The target was a DUF5615 domain-containing protein from Sphingomonadaceae.

Target sequence: MKFFADHCVPESACKLLEGRGHTVIRLRDVLPTDTPDPIVAKAAQDSDAILLTHDGDFKAVAPRIPIGQRNRFRKLSKVHLAVEHVKSESRLGEAITLVEFEWVSAQKRRDRRVHVVVQPSVIKTHR

Starting minibinder sequence: MKIKVRQESEEMLSIYVEDEKGVREFIALRTLSGRYNLMHIAEDEYATYKTLKAKTIEEIVDAVLALV

Modelled complex:
């Protein structure tokens, strides 16, 4: 899998993914820190990458985007780390095998996307 | 009540609980640390996995029994 790691995702989480054979693009290396969320989302979707982020309101930035334009991101895959930043690596270590399982399952669906929310004690997956 | 556990792969268990309400199916997926993410199988738009402290089949079954 290919991941785009948002600016707030610690390096240790990125290295965990690389150690499992995934490709990780650190957005802090390729985009300014104030890049608008819609631009980040388009870059991730165009690259067939999974957006890894701590920002649960990524889609909520869309109040400035017409509702019809929100459908342009229907293929966007996202893993939302809804935990404290210091816990990113440990919780990702508890979620990654599930994310990989969901990715295989998503290849059987038409949208072929993964949407996972990682909370302190539960992990939610969306279709 | 009957409980059956099937090892589907090295990392995945299916757990079946049969009682007067019918049969409920759970999946337990092993994490990198050896803990398990437990889900009740249902036809919903979303799924919720509980990250257990359990690392053994006995502990996972105990966690399932707490939910039924």
């Amino acid at each position: 899998m290919k991941f785009f790691a948002d600016h707030c995702v610690p390096e240790s989480a990125c290295k965990l993914l690389e150690g499992r054979g995934h490709t990780v693009i650190r957005l802090r290396d390729v985009l300014p820190t104030d890049t608008p969320d819609p631009i980040v989302a388009k870059a991730a979707q165009d690259s067939d990458a999974i957006l890894l982020t701590h920002d649960g309101d990524f889609k909520a930035v869309a109040p400035r985007i017409p509702i019809g334009q929100r459908n342009r991101f229907r293929k966007l895959s996202k893993v939302h780390l809804a935990v404290e930043h210091v816990k990113s690596e440990s919780r990702l270590g508890e979620a990654i095998t599930l994310v990989e399982f969901e990715w295989v399952s998503a290849q059987k669906r038409r949208d072929r996307r993964v949407h996972v929310v990682v909370q302190p004690s539960v992990i939610k997956t969306h279709r | 009540m009957k409980i059956k556990v099937r090892q589907e792969s090295e990392e995945m268990l299916s757990i079946y609980v049969e009682d007067e309400k019918g049969v409920r199916e759970f999946i337990a997926l092993r994490t990198l640390s050896g803990r398990y993410n437990l889900m009740h199988i249902a036809e919903d738009e979303y799924a919720t996995y509980k990250t257990l402290k359990a690392k053994t089949i006995e502990e996972i079954v105990d966690a399932v029994l707490a939910l039924v």

All structures and changes in binding described here were predicted by computer, and none was measured in the laboratory.

## Mutant 1: T48E

With T48E, the binder was predicted to bind about as well as the starting design, which served as the first template. T48, on the binder's fifth strand, lay against the target's V122. Glutamate kept that contact and also reached the target's K124, but the opposite charges formed no salt bridge. The added contact brought no evident benefit, and the mutation was not kept.

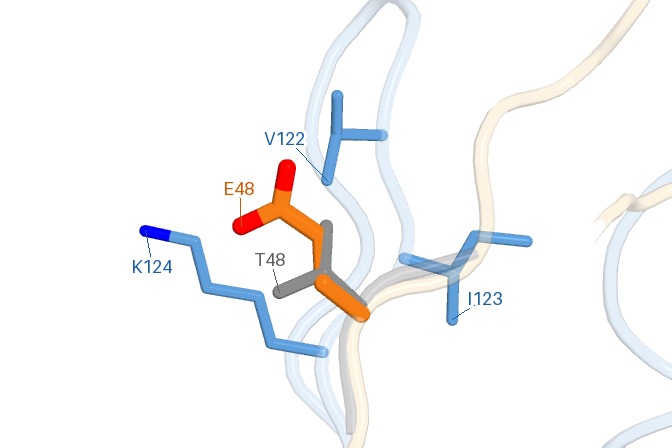
T48E beside target residues V122, I123 and K124, with the old side chain in gray, the new one in orange and the target's residues in blue. The close-ups each come from a single predicted structure, whose polar contacts are dashed; the text follows the consensus of the predictions, so the two can differ.

## Mutant 2: R35Y

R35Y produced looser predicted binding than the template. R35, on the binder's fourth strand, formed a salt bridge with E94 in a target helix, whereas tyrosine found no lasting partner. Losing the charge pair probably accounted for the decline, and arginine was retained.

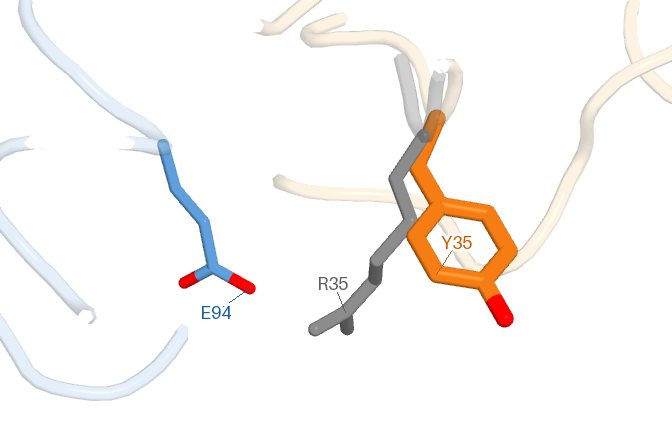
R35Y with the target's E94.

## Mutant 3: R30I/D44N/K50F

Binding of R30I/D44N/K50F was predicted to be far worse than that of the template. The binder's R30 had hydrogen-bonded through its backbone to the target's T97. In the binder's loops, D44 had only grazed the target's R127, and K50 its S121 and V122. The mutant could not be placed reliably on the target and was discarded. These modest contacts did not explain so large a loss, and no single mutation could be blamed.

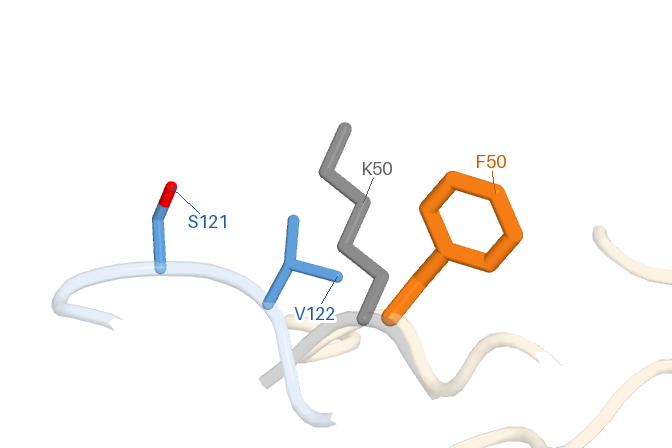
K50F with target residues S121 and V122.

## Mutant 4: N37R

Carrying N37R, the binder was expected to bind much less readily. N37, on the fourth strand, had made a hydrogen bond to the backbone of the target's E94 and rested against its L98. With arginine, no dependable binding arrangement emerged. A long, charged side chain was probably hard to accommodate beside that leucine, and the template stayed unchanged.

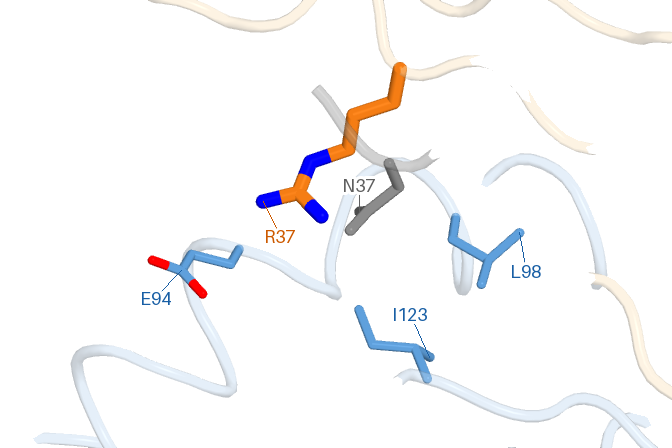
N37R with target residues E94, L98 and I123.

## Mutant 5: T31K

Compared with the template, T31K gave much looser modelled binding. T31, on the binder's third strand, sat against the target's E94. Although lysine could in principle pair with that glutamate, the mutant had no well-defined position on the target and was dropped. The site may have needed the compact, β-branched shape of threonine, which also suits a strand.

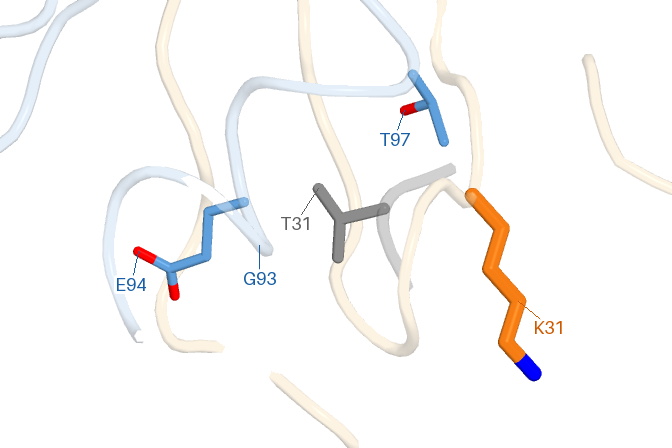
T31K laid onto the template's pose, with target residues G93, E94 and T97.

## Mutant 6: T51Q

Predicted binding for T51Q fell far below that of the template. The binder's loop residue T51 had touched three target residues, hydrogen-bonding to R91, leaning on E94 and pairing backbone to backbone with S121. Glutamine kept the E94 contact and hydrogen-bonded to it, as the binder's T31 and S33 now did too, but the bonds to R91 and S121 disappeared. The longer side chain may have displaced the backbone from S121, at a cost the new bonds could not repay. Threonine was retained.

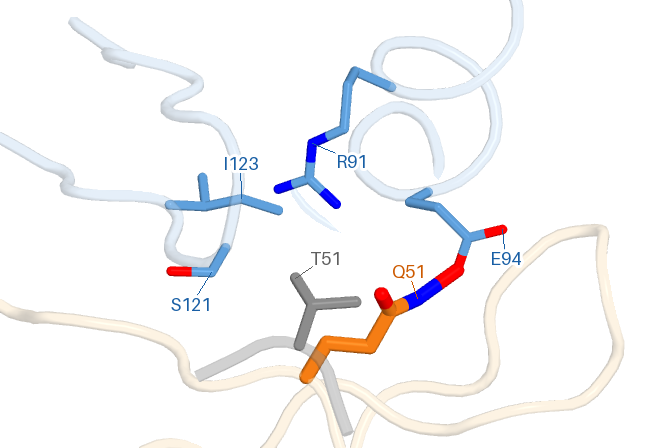
T51Q with target residues R91, E94, S121 and I123.

## Mutant 7: L32Q

With L32Q, the binder was predicted to engage the target far less readily. L32 projected from a binder loop onto the target's helical residues R20, G93, I96 and T97. Glutamine kept only R20 and I96, and the binder's T51 also lost its packing against the target's E94. A polar amide was probably a poor substitute for branched hydrocarbon on this patch, and the mutation was rejected.

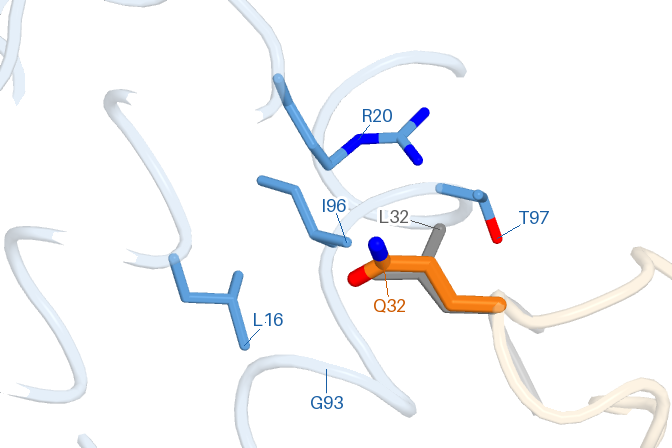
L32Q with target residues L16, R20, G93, I96 and T97.

## Mutant 8: L32P

L32P produced far looser computed binding than the template. Where leucine had nestled against the target's helices, proline yielded no trustworthy complex. Proline has less reach, restricts the backbone and lacks an amide hydrogen, any of which could have mattered. Together with L32Q, this suggested a need for a sizeable nonpolar side chain, and leucine stayed.

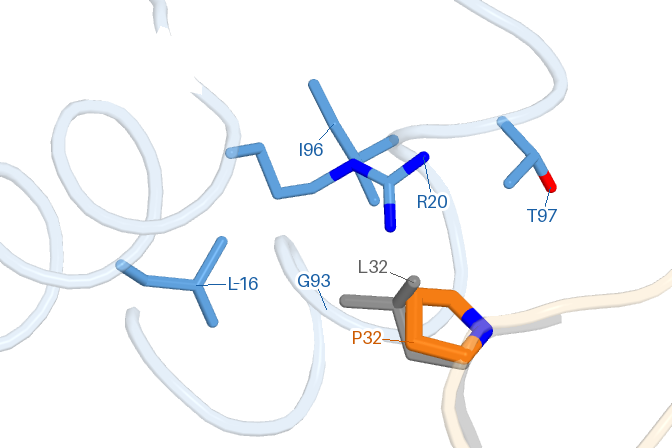
L32P with target residues L16, R20, G93, I96 and T97.

## Mutant 9: T51E

The expected binding of T51E was much worse than the template's. Threonine's contacts with the target's R91, E94 and S121 gave way to an uncertain placement of the whole binder. Repulsion from E94 may have contributed, but neutral glutamine had also fared badly, so greater length or lost β-branching was the likelier common cause. The mutant was set aside.

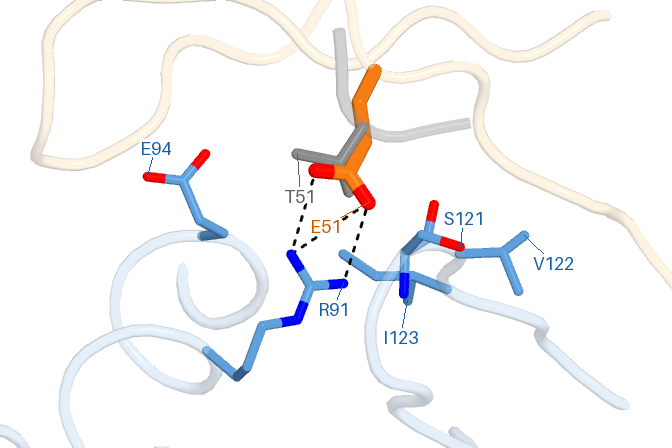
T51E with target residues R91, E94, S121, V122 and I123.

## Mutant 10: N37D

Bearing N37D, the binder was modelled as binding much less readily. Aspartate only brushed the target's E94, L98 and I123, without asparagine's hydrogen bond to the E94 backbone or its packing against L98. Since aspartate matches asparagine in size, and arginine had also been damaging, charge of either sign seemed unwelcome in these partly nonpolar surroundings. The mutation was not kept.

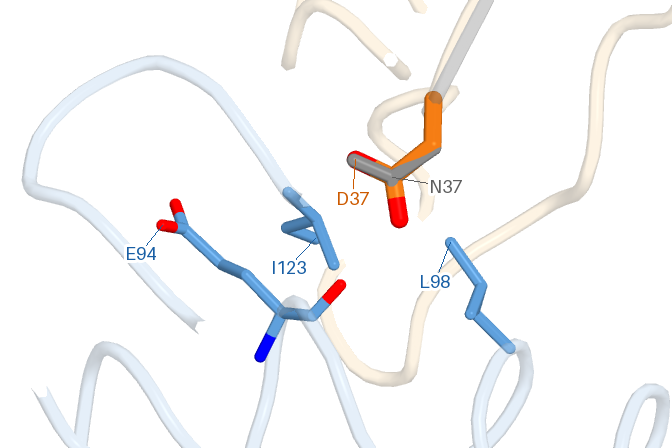
N37D with target residues E94, L98 and I123.

## Mutant 11: Y46I

Y46I produced tighter predicted binding than the template. Y46 lay on the binder's fifth strand, which paired with a target strand, and touched H126 there. Isoleucine kept that contact and added the target's K124. As a β-branched residue, it may have steadied the paired strands while fitting against both side chains. This mutant became the template.

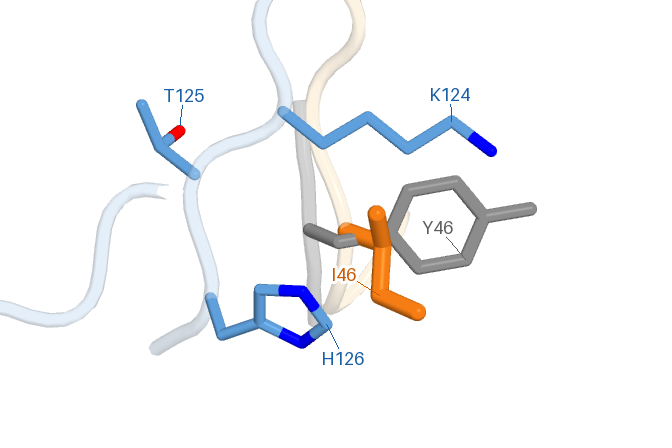
Y46I with target residues K124, T125 and H126.

## Mutant 12: L29V/R30S/A47G

Binding of L29V/R30S/A47G was computed to be about equal to that of the new template. On the binder's third strand, L29 had touched the target's L98 and F101, whereas valine touched T97 and L98. S30 and G47 preserved the backbone hydrogen bonds to the target's T97 and T125, respectively, which probably explained why smaller side chains were tolerated.

Elsewhere, the binder's L32 exchanged the target's T97 for contact with L16 and a backbone bond to G93, while the binder's T48 lost the target's V122 and K124. Gains and losses may have cancelled, and none of these mutations was carried forward.

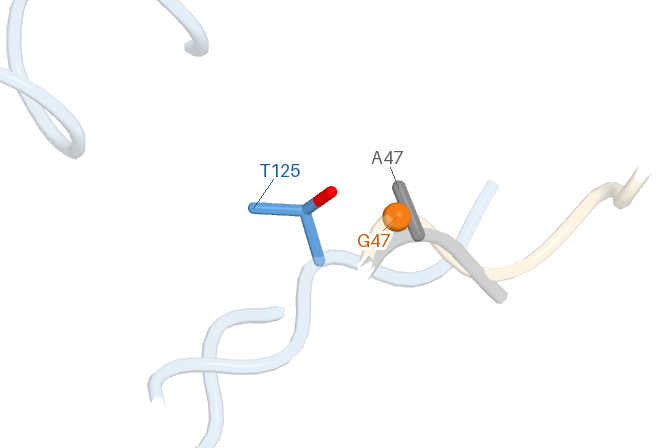
A47G with the target's T125.

## Mutant 13: R30Q/A47L/T51K

With R30Q/A47L/T51K, the binder was predicted to bind far less readily. Q30 and L47 kept the backbone bonds to the target's T97 and T125, and leucine also reached its R127. K51 formed a salt bridge with the target's E94 but gave up threonine's bonds to R91 and S121, and the binder's R35 lost its own bridge to E94. The binder's L32 shifted its contacts as in mutant 12.

T51K was the leading suspect, given the other long side chains tried there, although its effect was not isolated. The template was retained.

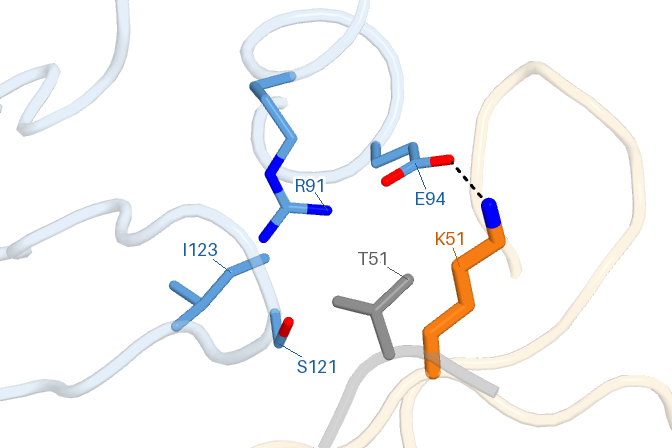
T51K with target residues R91, E94, S121 and I123.

## Mutant 14: E20K

E20K in the binder gave predicted binding roughly equivalent to the template's. Neither side chain at this loop position made lasting contact with the target, which probably explained why reversing the charge mattered so little. The binder's L32 and T48 lost contact with the target's T97 and K124, respectively, at no apparent cost. The mutation was not adopted.

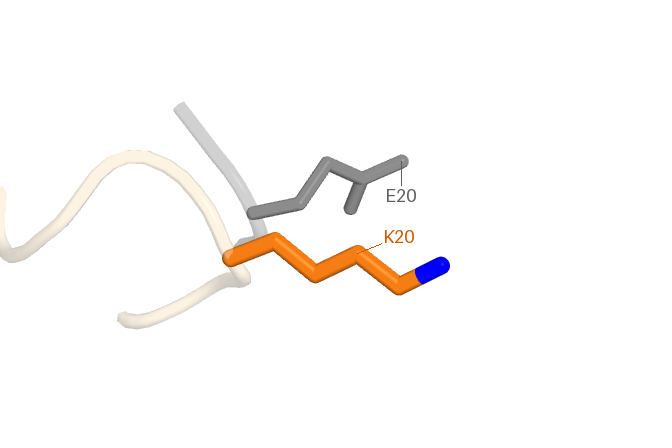
E20K, with no target residue near enough to be drawn.

## Mutant 15: N37I/E45T/K50R

Predicted binding for N37I/E45T/K50R was better than that of the template. I37 gave up the hydrogen bond to the target's E94 backbone and only skimmed E94, L98 and I123. That bond was therefore dispensable in this setting, consistent with charge having been the earlier problem. In the binder's loops, T45 preserved the backbone pairing with the target's R127, and R50 settled against V122, which lysine had scarcely reached.

The binder's I27 also gained contact with the target's F101, and the binder's E11 formed a salt bridge with the target's R20, though it approached the like-charged E100. Meanwhile, the binder's L32 lost the target's T97, and T51 lost its bond to the target's R91 and its packing against E94. No single mutation could be credited, and all three joined Y46I in the template.

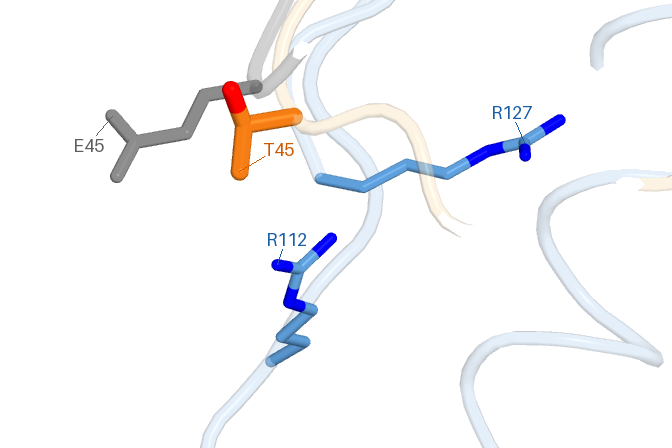
E45T with target residues R112 and R127.

## Mutant 16: R30K

Carrying R30K, the binder was expected to bind much as before. Lysine, like arginine, hydrogen-bonded to the target's T97 through its backbone. An exchange that preserved both this bond and the positive charge apparently changed little, and arginine was kept.

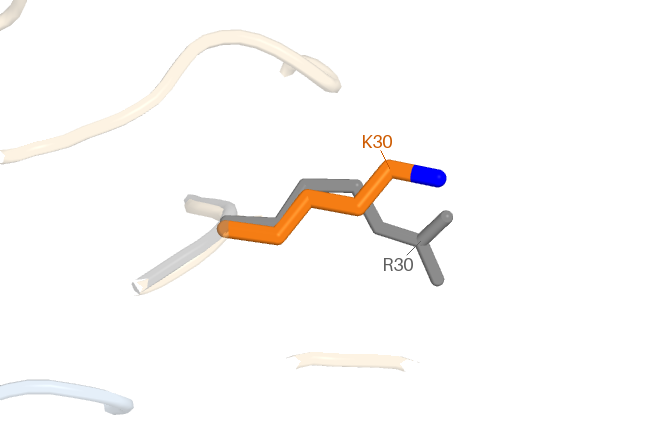
R30K, with no target residue near enough to be drawn.

## Mutant 17: M39N/T45E/T48E

M39N/T45E/T48E produced looser modelled binding than the template. M39, on the binder's fourth strand, had covered the target's L98 and F101, whereas asparagine made no persistent contact. E45 kept the backbone bond to the target's R127, and E48 still touched its V122 and K124. The binder's I27 and L29 both lost the target's F101, and E11 lost its bridge to the target's R20, although the binder's I37 and I46 gained contact with the target's L98 and K124, respectively.

Uncovering F101 through M39N was a plausible cause, since T48E alone had been neutral in an earlier template, but the return to E45 could also have contributed. The mutant was discarded.

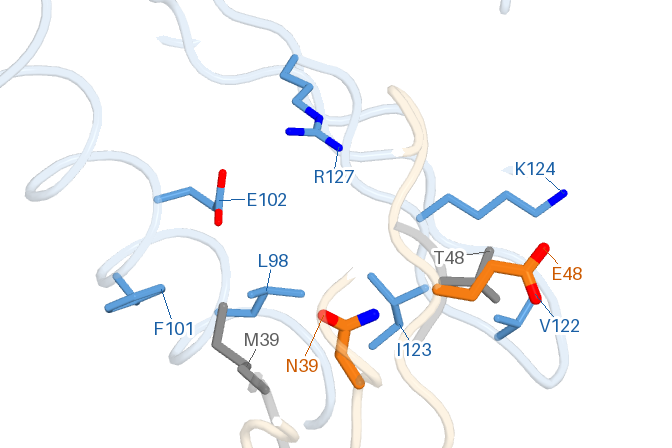
T48E and M39N with target residues L98, F101, E102, V122, I123, K124 and R127.

## The final design

The best design was mutant 15, which carried N37I/E45T/Y46I/K50R and was predicted to bind far better than the starting minibinder.

Final sequence: MKIKVRQESEEMLSIYVEDEKGVREFIALRTLSGRYILMHIAEDTIATYRTLKAKTIEEIVDAVLALV

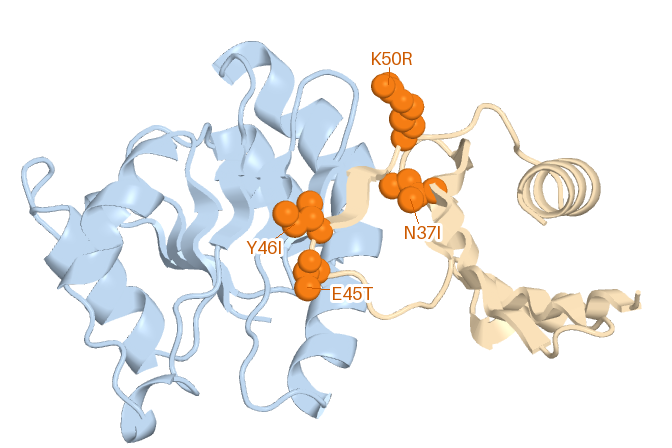
The whole final complex, with the target in pale blue, the binder in pale orange and the side chains that differ from the start as orange spheres.

## What the predictions favored

The predictions favored a binder that paired its backbone with the target's final strand and adjoining loop, joining binder positions 45, 47 and 49 to the target's R127, T125 and I123. Isoleucine at binder position 46 was the only mutation to improve predicted binding on its own. Position 48 accepted threonine or glutamate, while T45 and R50 were favored as part of a combination with I37.

Against the target's helices, the preferred design used nonpolar side chains. The binder's L32 sat among the target's L16, R20, G93 and I96, and the binder's M12, I27, L29, M39 and Y49 covered the patch formed by the target's L98 and F101. The target's E94 was best served by arginine at binder position 35, with the small hydroxyl-bearing T31, S33 and T51 around it.

The changes to avoid in the binder were glutamine or proline at 32, tyrosine at 35, charge at 37, long side chains at 31 or 51 and, less certainly, a short polar residue at 39. Near the target's E94, the predictions appeared to favor a compact fit over an extra hydrogen bond or opposite charge.